The surface this binder covers mixes short strand segments, a small helical stretch and the loops between them. Greasy side chains lie beside charged ones, so a binder here has to satisfy both. The target is a DUF4912 domain-containing protein from Neobacillus, and the binder is a nanobody, which makes contact through its three CDR loops. Every structure and every change in binding described here is computed, and no measurement has confirmed any of them.

Target sequence: MIQEMPIKGELKAKLVTPQKMFLYWDASDIPKKIIQSFFHLNFDKLVPIVRIYDVTEIIFNGKNAHHFYEVSISYQQGFWFIKGLTANRSYVAELGVYVSETSFFPIFRSTCIHTPSADIPLSNELYQDVLQFKRYEEEPPKWRDYVSTYSYYVEKNRPEENNA

Starting nanobody: QVQLQESGGGLEQAGDSLRLSCAASGLTSSTSATGWFRQAPGKEREFVAYIIDPGGNTYYTNSVKGRFTISRDNAKNTVYLQMNSLKPEDTAVYYCARPRLLLKDVTESEFAYWGQGTQVTVSS

The predicted pose of the binder on its target:
């Protein structure tokens, strides 16, 4: 069967506030298998990237977003918080890697997330989604002083301590 | 095309400080990796420091840990190497370089783009 790329349903997104979303996924071997099969590269050596696309009032085709932001993340962590969203916009997230200096290969794509107006109280449905994300945020410990959008790669994998 | 230009080299006394700059132009701007290498006269080029952005993970060769700091100014797309407590053995041509692929672990052979180099000379 034809495997559609990027894969939907693996990268999940929930709104935490009008300016913040929570991304989460199962840290499965799917990306490693795909990257090896298509590009003969080792996903474990590549840097996982999340792209956040502003797709407000368009039908997103992978290339037609108004703009996007990128952040490197830890795939094995299985979640990531995205800050700095603008209210009253629509967003799609992709998790992928660069397979060349200019080619981003998206592996997973989320559903579309809509941010409400900052000035208007959330509807009961959207309000419950925000409360749900707030419990998630309070549960995880704050590690690495919340240095912006950065996740921490396993530093021990770099040969800095033991190389000449 | 990615192009790299080092600047800030010069003659310093042992114990002094110097900051090198690597200005980049070209394609990828939001995610990148940049390394510094150096080559002393008559020696092979050696790794000095490496930074992966965004996130700022940094790596250093042992001989410069605690003395050198690699950093990046995202607004200027410029990478810096702050060199403190300079020693005569730091005398070399310093090169900045970028890999073709964004990789967690790199060796010199994986760096595709190189600057022309800037001379650092440290007298005793």
């Amino acid at each position: 069967m034809i495997q559609e790329m990027p894969i939907k349903g693996e990268l999940k997104a929930k709104l935490v506030t009008p300016q913040k979303m929570f991304l989460y996924w199962d840290a499965s071997d799917i990306p490693k298998k795909i990257i090896q099969s298509f590009f003969h590269l080792n996903f474990d050596k590549l840097v996982p990237i999340v792209r956040i696309y502003d797709v407000t009032e368009i039908i997103f085709n992978g290339k037609n977003a108004h703009h996007f932001y990128e952040v490197s993340i830890s795939y094995q962590q299985g979640f990531w918080f995205i800050k700095g969203l603008t209210a009253n916009r629509s967003y799609v997230a992709e998790l992928g890697v660069y397979v060349s200096e200019t080619s981003f290969f998206p592996i997973f794509r989320s559903t579309c997330i809509h941010t409400p107006s900052a000035d208007i109280p959330l509807s009961n449905e959207l309000y419950q989604d925000v409360l749900q994300f707030k419990r998630y945020e309070e549960e995880p410990p704050k590690w690495r002083d919340y240095v912006s959008t950065y996740s921490y790669y396993v530093e021990k994998n770099r040969p800095e301590e033991n190389n000449a | 095309q990615v192009q790299l230009q080092e600047s800030g080299g010069g003659l310093e006394q042992a114990g002094d400080s110097l900051r090198l700059s690597c200005a980049a132009s070209g394609l990828t701007s939001s995610t990148s990796a940049t390394g510094w290498f150096r080559q002393a006269p008559g020696k092979e080029r050696e790794f000095v420091a490496y930074i992966i952005d965004p996130g700022g993970n940094t790596y250093y060769t042992n001989s410069v840990k605690g003395r050198f700091t690699i950093s990046r100014d995202n607004a200027k797309n410029t990478v810096y190497l702050q060199m403190n407590s300079l020693k005569p053995e730091d005398t070399a041509v310093y090169y900045c370089a970028r890999p073709r692929l964004l990789l967690k672990d790199v060796t010199e052979s994986e760096f595709a783009y190189w600057g022309q180099g800037t001379q650092v000379t440290v007298s005793s």

Numbering runs sequentially along each chain, not by an antibody scheme.

In the starting model, CDR3 does most of the work. Binder L102 pairs backbone to backbone with target V47 and rests against V47 and I49. K104 pairs the same way with target K45 and lies along L46, V47 and P48. L101 sits among target L41, V99 and S100, while E110 forms a salt bridge with K45. R100 and Y113 both meet target E101. From CDR1, S30 and T31 reach target E70; from CDR2, P54 covers V71 and its backbone hydrogen-bonds to S72. This design is the first incumbent.

## Round 1: Y59W and L102W

The Y59W, L102W form of the binder is predicted to grip the target far less tightly, so the incumbent stays. Y59, in CDR2, has no lasting target contact to lose. L102 does: its side chain sits against target V47 and I49. With both tryptophans in place, the model finds no placement it trusts, so there are no new contacts to read. A likely reason is size, since tryptophan is much bulkier than leucine, but this pair alone cannot say which substitution matters.

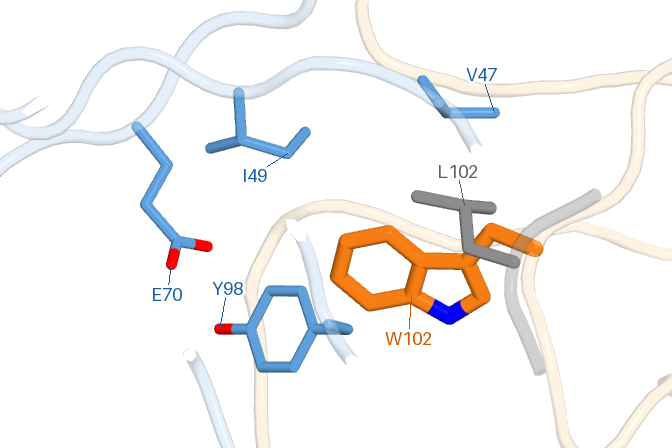
L102W, laid onto the earlier design's pose, with the old side chain in gray, the new one in orange and target residues V47, I49, E70 and Y98 in blue. Here and below, any dashes link polar atoms that lie close in one sampled model; the discussion ignores those that don't recur across predictions.

## Round 2: G55D and L101K

The binder carrying G55D and L101K is predicted to fall far behind the incumbent, which is kept. G55, in CDR2, only brushes target Y150. L101, in CDR3, nestles against L41, V99 and S100. The changed binder has no reliable modelled placement. Lysine's charge probably suits the greasy L41 and V99 poorly, though G55D may share the blame.

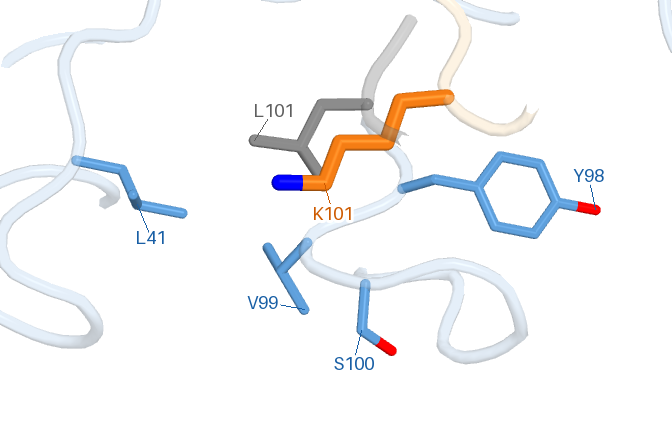
L101K in close-up, with target residues L41, Y98, V99 and S100.

## Round 3: L103G and E110P

As a result of L103G and E110P, predicted affinity drops sharply, and neither substitution is carried forward. Both CDR3 residues address target K45: L103 rests against it and E110 bonds to it through opposite charge. Glycine has no side chain to offer and proline no charge, which may be why the model cannot settle on a placement. The two losses are not separated.

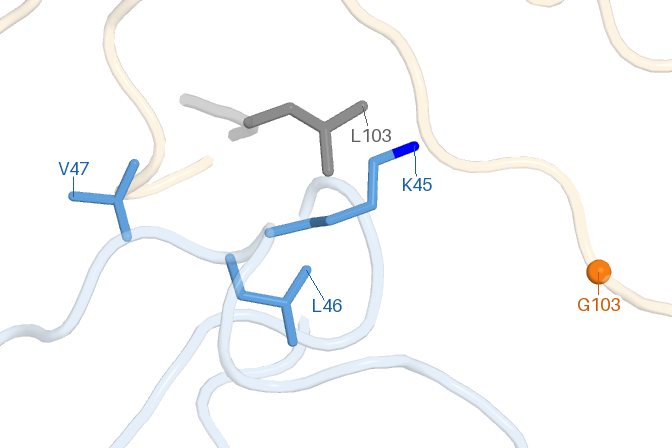
L103G, laid onto the earlier design's pose, with target residues K45, L46 and V47.

## Round 4: S30R and K104Y

The S30R, K104Y form of the binder is predicted to grip the target more tightly and becomes the new incumbent. In CDR1, S30 hydrogen-bonds to target E70; R30 instead lies against F68 and E70, although target R51, also positive, is close by. In CDR3, Y104 keeps K104's backbone pairing with K45 and its place along L46, V47 and P48. An aromatic ring plausibly suits that greasy strip better than a charged lysine. The whole pose shifts too, and the round does not divide the credit.

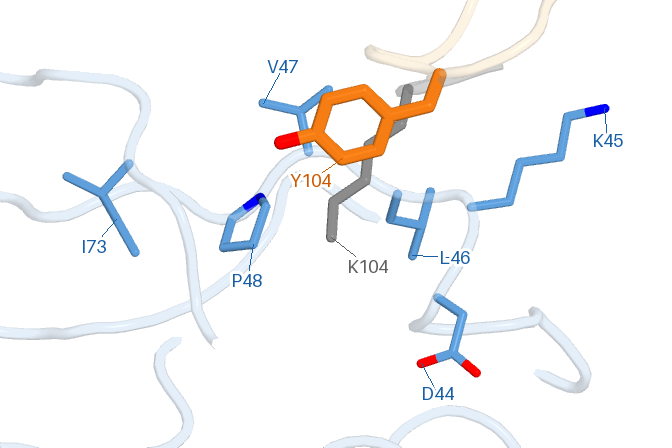
K104Y, with the old binder laid onto the new pose and target residues D44, K45, L46, V47, P48 and I73.

## Round 5: I52V and L103T

The binder carrying I52V and L103T is predicted to outperform the incumbent and replaces it. V52, in CDR2, still rests against target V47, as I52 did. L103 leans on K45, whereas the side chain of T103 hydrogen-bonds to K45's backbone. That polar link may help, but other contacts disappear: L102's backbone pairing with V47, a backbone hydrogen bond from D105 to K45, and E110's salt bridge with K45. The contacts alone do not explain the gain.

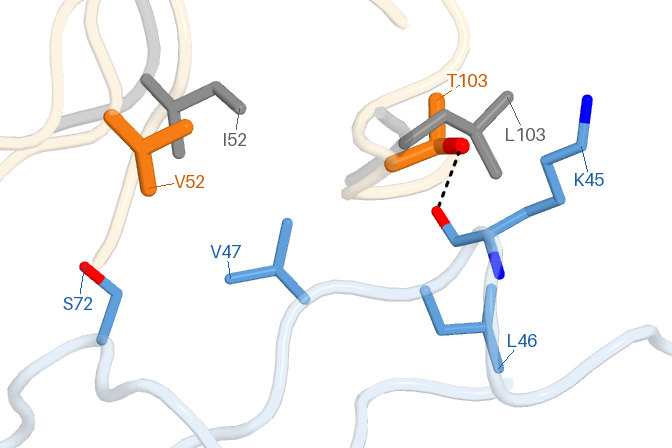
L103T and I52V, with target residues K45, L46, V47 and S72.

## Round 6: L102F and Y113P

As a result of L102F and Y113P, predicted affinity falls by a large margin, and the incumbent stands. L102 now sits against target V47, I49 and Y98, while Y113 both touches and hydrogen-bonds to E101. Neither replacement has a trustworthy modelled position. Phenylalanine, like tryptophan, is larger than leucine and may not fit at 102. Proline also removes tyrosine's hydroxyl at 113, so the cause remains shared.

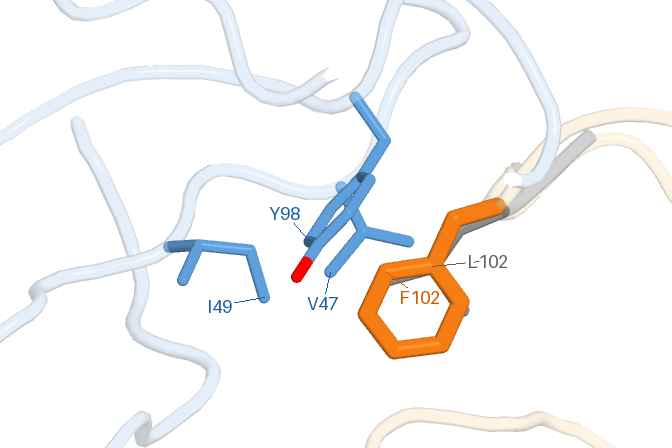
L102F in close-up, with target residues V47, I49 and Y98.

## Round 7: T103N

The T103N form of the binder is predicted to grip the target less tightly, and T103 is retained. Asparagine is polar, as threonine is, yet here it gives up the hydrogen bond to K45's backbone and rests against L46 instead. The pose shifts, and R30 and T31 no longer lie against target E70. Losing the K45 link is a reasonable, though unproven, explanation.

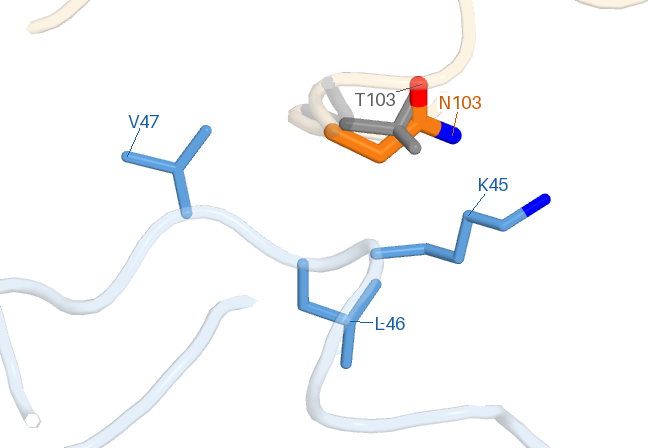
T103N in close-up, with target residues K45, L46 and V47.

## Round 8: Y104M

The binder carrying Y104M is predicted to perform far worse than the incumbent, so Y104 stays. M104 keeps the backbone pairing with target K45 and still touches V47, but leaves L46 and P48 uncovered. Elsewhere, R30 gains a hydrogen bond to N157 and P54 reaches E70, while R30 stops resting against E70 and T31 loses its backbone hydrogen bond there. With only one substitution made, the drop belongs to position 104, and the missing aromatic ring is a likely reason.

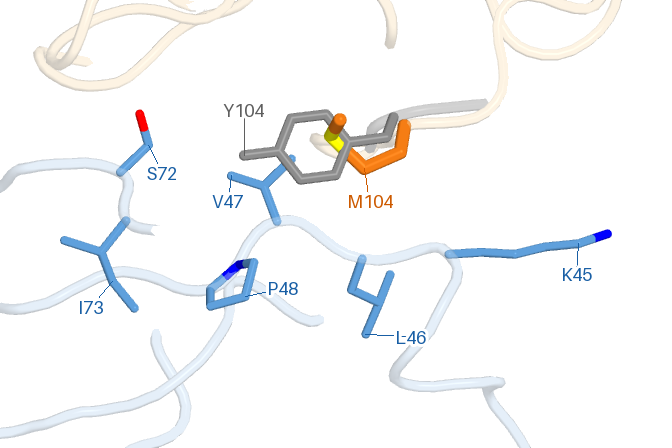
Y104M in close-up, with target residues K45, L46, V47, P48, S72 and I73.

## Round 9: Y104L and Y113D

As a result of Y104L and Y113D, predicted affinity decreases greatly, and the incumbent is unchanged. Y104 covers target L46, V47 and P48; leucine is greasy but has no ring. Y113 bonds to E101, where aspartate would bring a second negative charge, a plausible source of repulsion. No dependable placement emerges, so the two effects cannot be told apart.

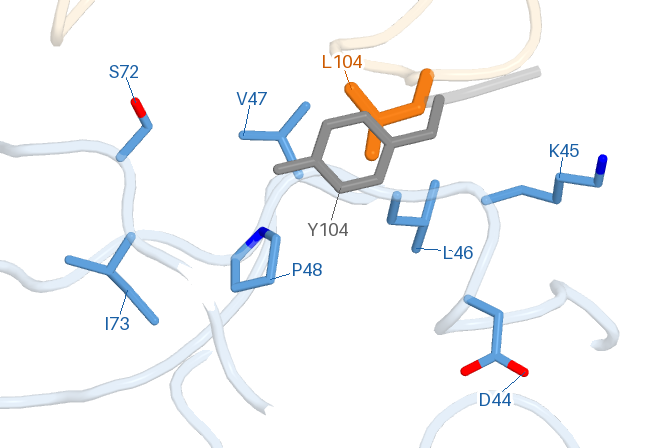
Y104L in close-up, with target residues D44, K45, L46, V47, P48, S72 and I73.

## Round 10: L102W

The L102W form of the binder is predicted to grip the target far less tightly, and L102 remains. This is round 1's CDR3 substitution made alone, on a different incumbent. L102 fits against target V47, I49 and Y98; with W102 the model again offers no placement worth trusting. Tryptophan by itself is enough to produce the loss, which fits the idea that this spot has limited room.

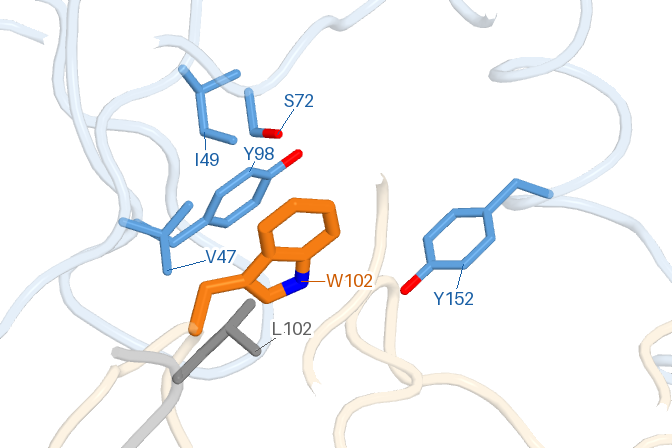
L102W in close-up, with target residues V47, I49, S72, Y98 and Y152.

## Round 11: T58L and R100N

The binder carrying T58L and R100N is predicted to underperform the incumbent, and both changes are dropped. T58, in CDR2, grazes target D145 and Y146, and L58 has no stable contact. R100 forms a salt bridge with E101; N100 has only a backbone pairing with it. The pose shifts and L102 regains its backbone pairing with V47, yet the prediction still worsens. Loss of the opposite charge facing E101 is a likely contributor, though T58L is not ruled out.

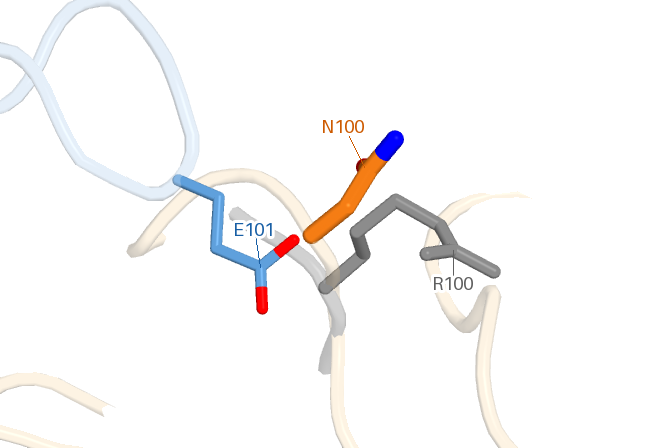
R100N in close-up, with target residue E101.

## Round 12: R30S and V52I

As a result of R30S and V52I, predicted affinity decreases, so R30 and V52 are kept. This pair restores the starting residues at both positions. R30 rests against target F68 and E70, and its side chain hydrogen-bonds to the backbone of R158; S30 only skims E70. I52 touches V47 just as V52 does. The pose moves, T31 loses its backbone hydrogen bond to E70, and L102 regains its pairing with V47. Serine's shorter, uncharged side chain may explain the loss, but the pair leaves that open.

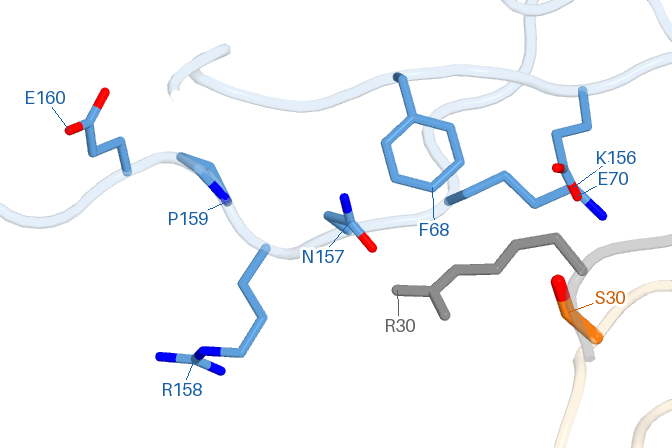
R30S in close-up, with target residues F68, E70, K156, N157, R158, P159 and E160.

## Round 13: G55V and N57Y

The G55V, N57Y form of the binder is predicted to grip the target less tightly, and the incumbent holds its place. G55 brushes V71, S72 and S148. V55 does more: it lies against S72, I73 and W80, and its backbone hydrogen-bonds to S72. D53 also gains a backbone hydrogen bond to S72, and L102 pairs with V47 again. In exchange, P54 loses its backbone pairing with S72, T31 its backbone hydrogen bond to E70, and R30 its contact with F68. N57's light touches give way to no steady contact for Y57. Valine's added bulk may disturb the neighboring contacts.

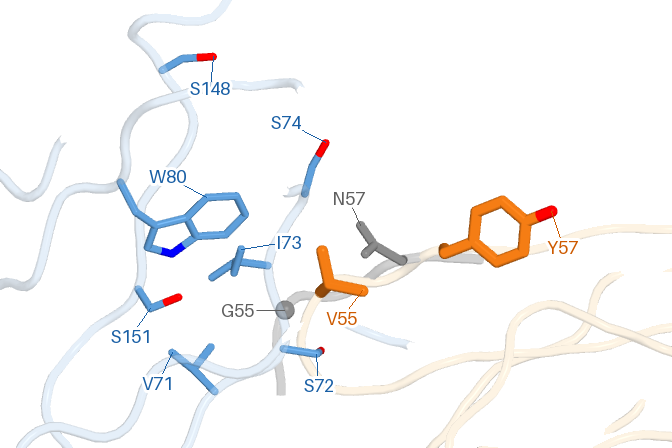
G55V and N57Y, with target residues V71, S72, I73, S74, W80, S148 and S151.

## Round 14: N57Y

The binder carrying N57Y is predicted to outperform the incumbent and takes over. Here G55 is untouched, so comparison with round 13 points to G55V as the harmful half of that pair. N57 skims S72, Y146, V147 and S148, while Y57 lightly touches only Y146. L102 regains its backbone pairing with V47. Y57's own contacts do not account for the improvement.

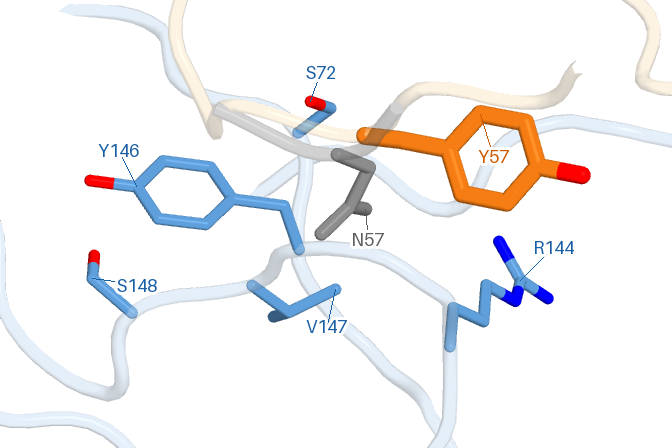
N57Y in close-up, with target residues S72, R144, Y146, V147 and S148.

## Round 15: G26E and L27M

As a result of G26E and L27M, predicted affinity holds about level, and the incumbent is kept without them. G26 grazes target E160 and N162, while L27 rests against E161 and N162 and its backbone hydrogen-bonds to N162. Neither replacement keeps a steady contact. The pose shifts, and R30 loses its hydrogen bond to F68's backbone and its contacts with F68 and R158. Why these losses cost so little is not clear from the contacts.

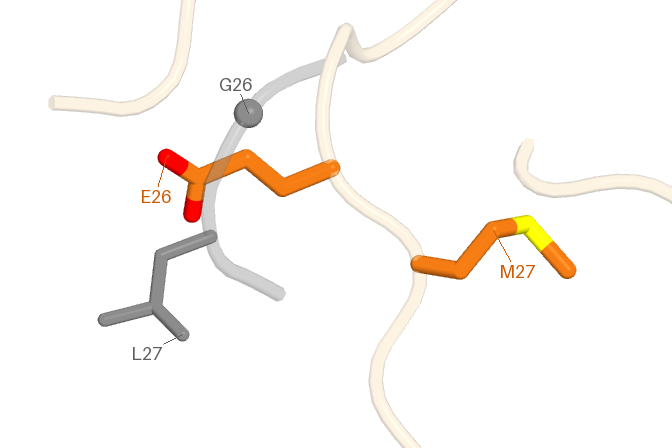
L27M and G26E, with the old binder laid onto the new pose and no target residue close enough to be drawn.

## The final design

The overall best is the round 14 binder, which carries S30R, I52V, N57Y, L103T and K104Y. It is predicted to bind far better than the starting design, with a confidently modelled interface.

Final nanobody: QVQLQESGGGLEQAGDSLRLSCAASGLTSRTSATGWFRQAPGKEREFVAYIVDPGGYTYYTNSVKGRFTISRDNAKNTVYLQMNSLKPEDTAVYYCARPRLLTYDVTESEFAYWGQGTQVTVSS

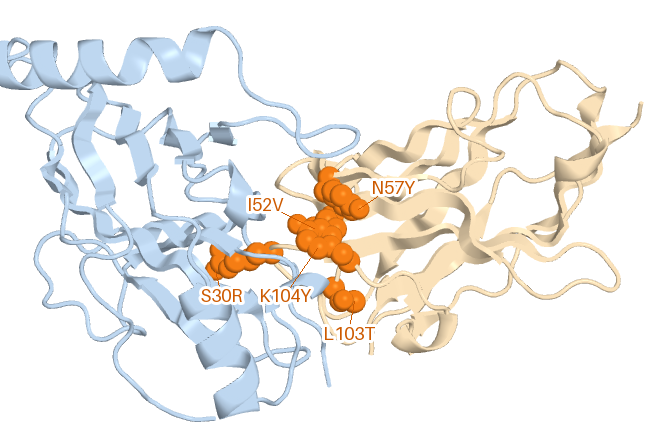
The whole final complex, with the target in pale blue, the binder in pale orange and the side chains that differ from the start as orange spheres.

## What this target wants from a binder

The predictions favor a CDR3 that fits closely along target K45 to I49. Position 102 wants leucine: tryptophan fails alone, and phenylalanine fares no better in a pair. Position 104 wants tyrosine against L46, V47 and P48; methionine is clearly worse alone, and leucine fails alongside Y113D. At 103, threonine's side-chain bond to K45's backbone looks useful, and asparagine is a poor substitute.

Near target E101, a positive R100 and an intact Y113 seem sensible, though changes at both were tried only in pairs. The same doubt covers greasy L101, and R30, whose positive charge lies near E70. V52 is acceptable, but its own effect is unknown.

In CDR2, keep G55 small and favor Y57, even though its benefit is unexplained. Avoid oversized side chains at 102 and added bulk at 55, and be wary of negative charge facing E101. Finally, do not judge a design by its contacts alone: V55 gains several and still accompanies a weaker prediction.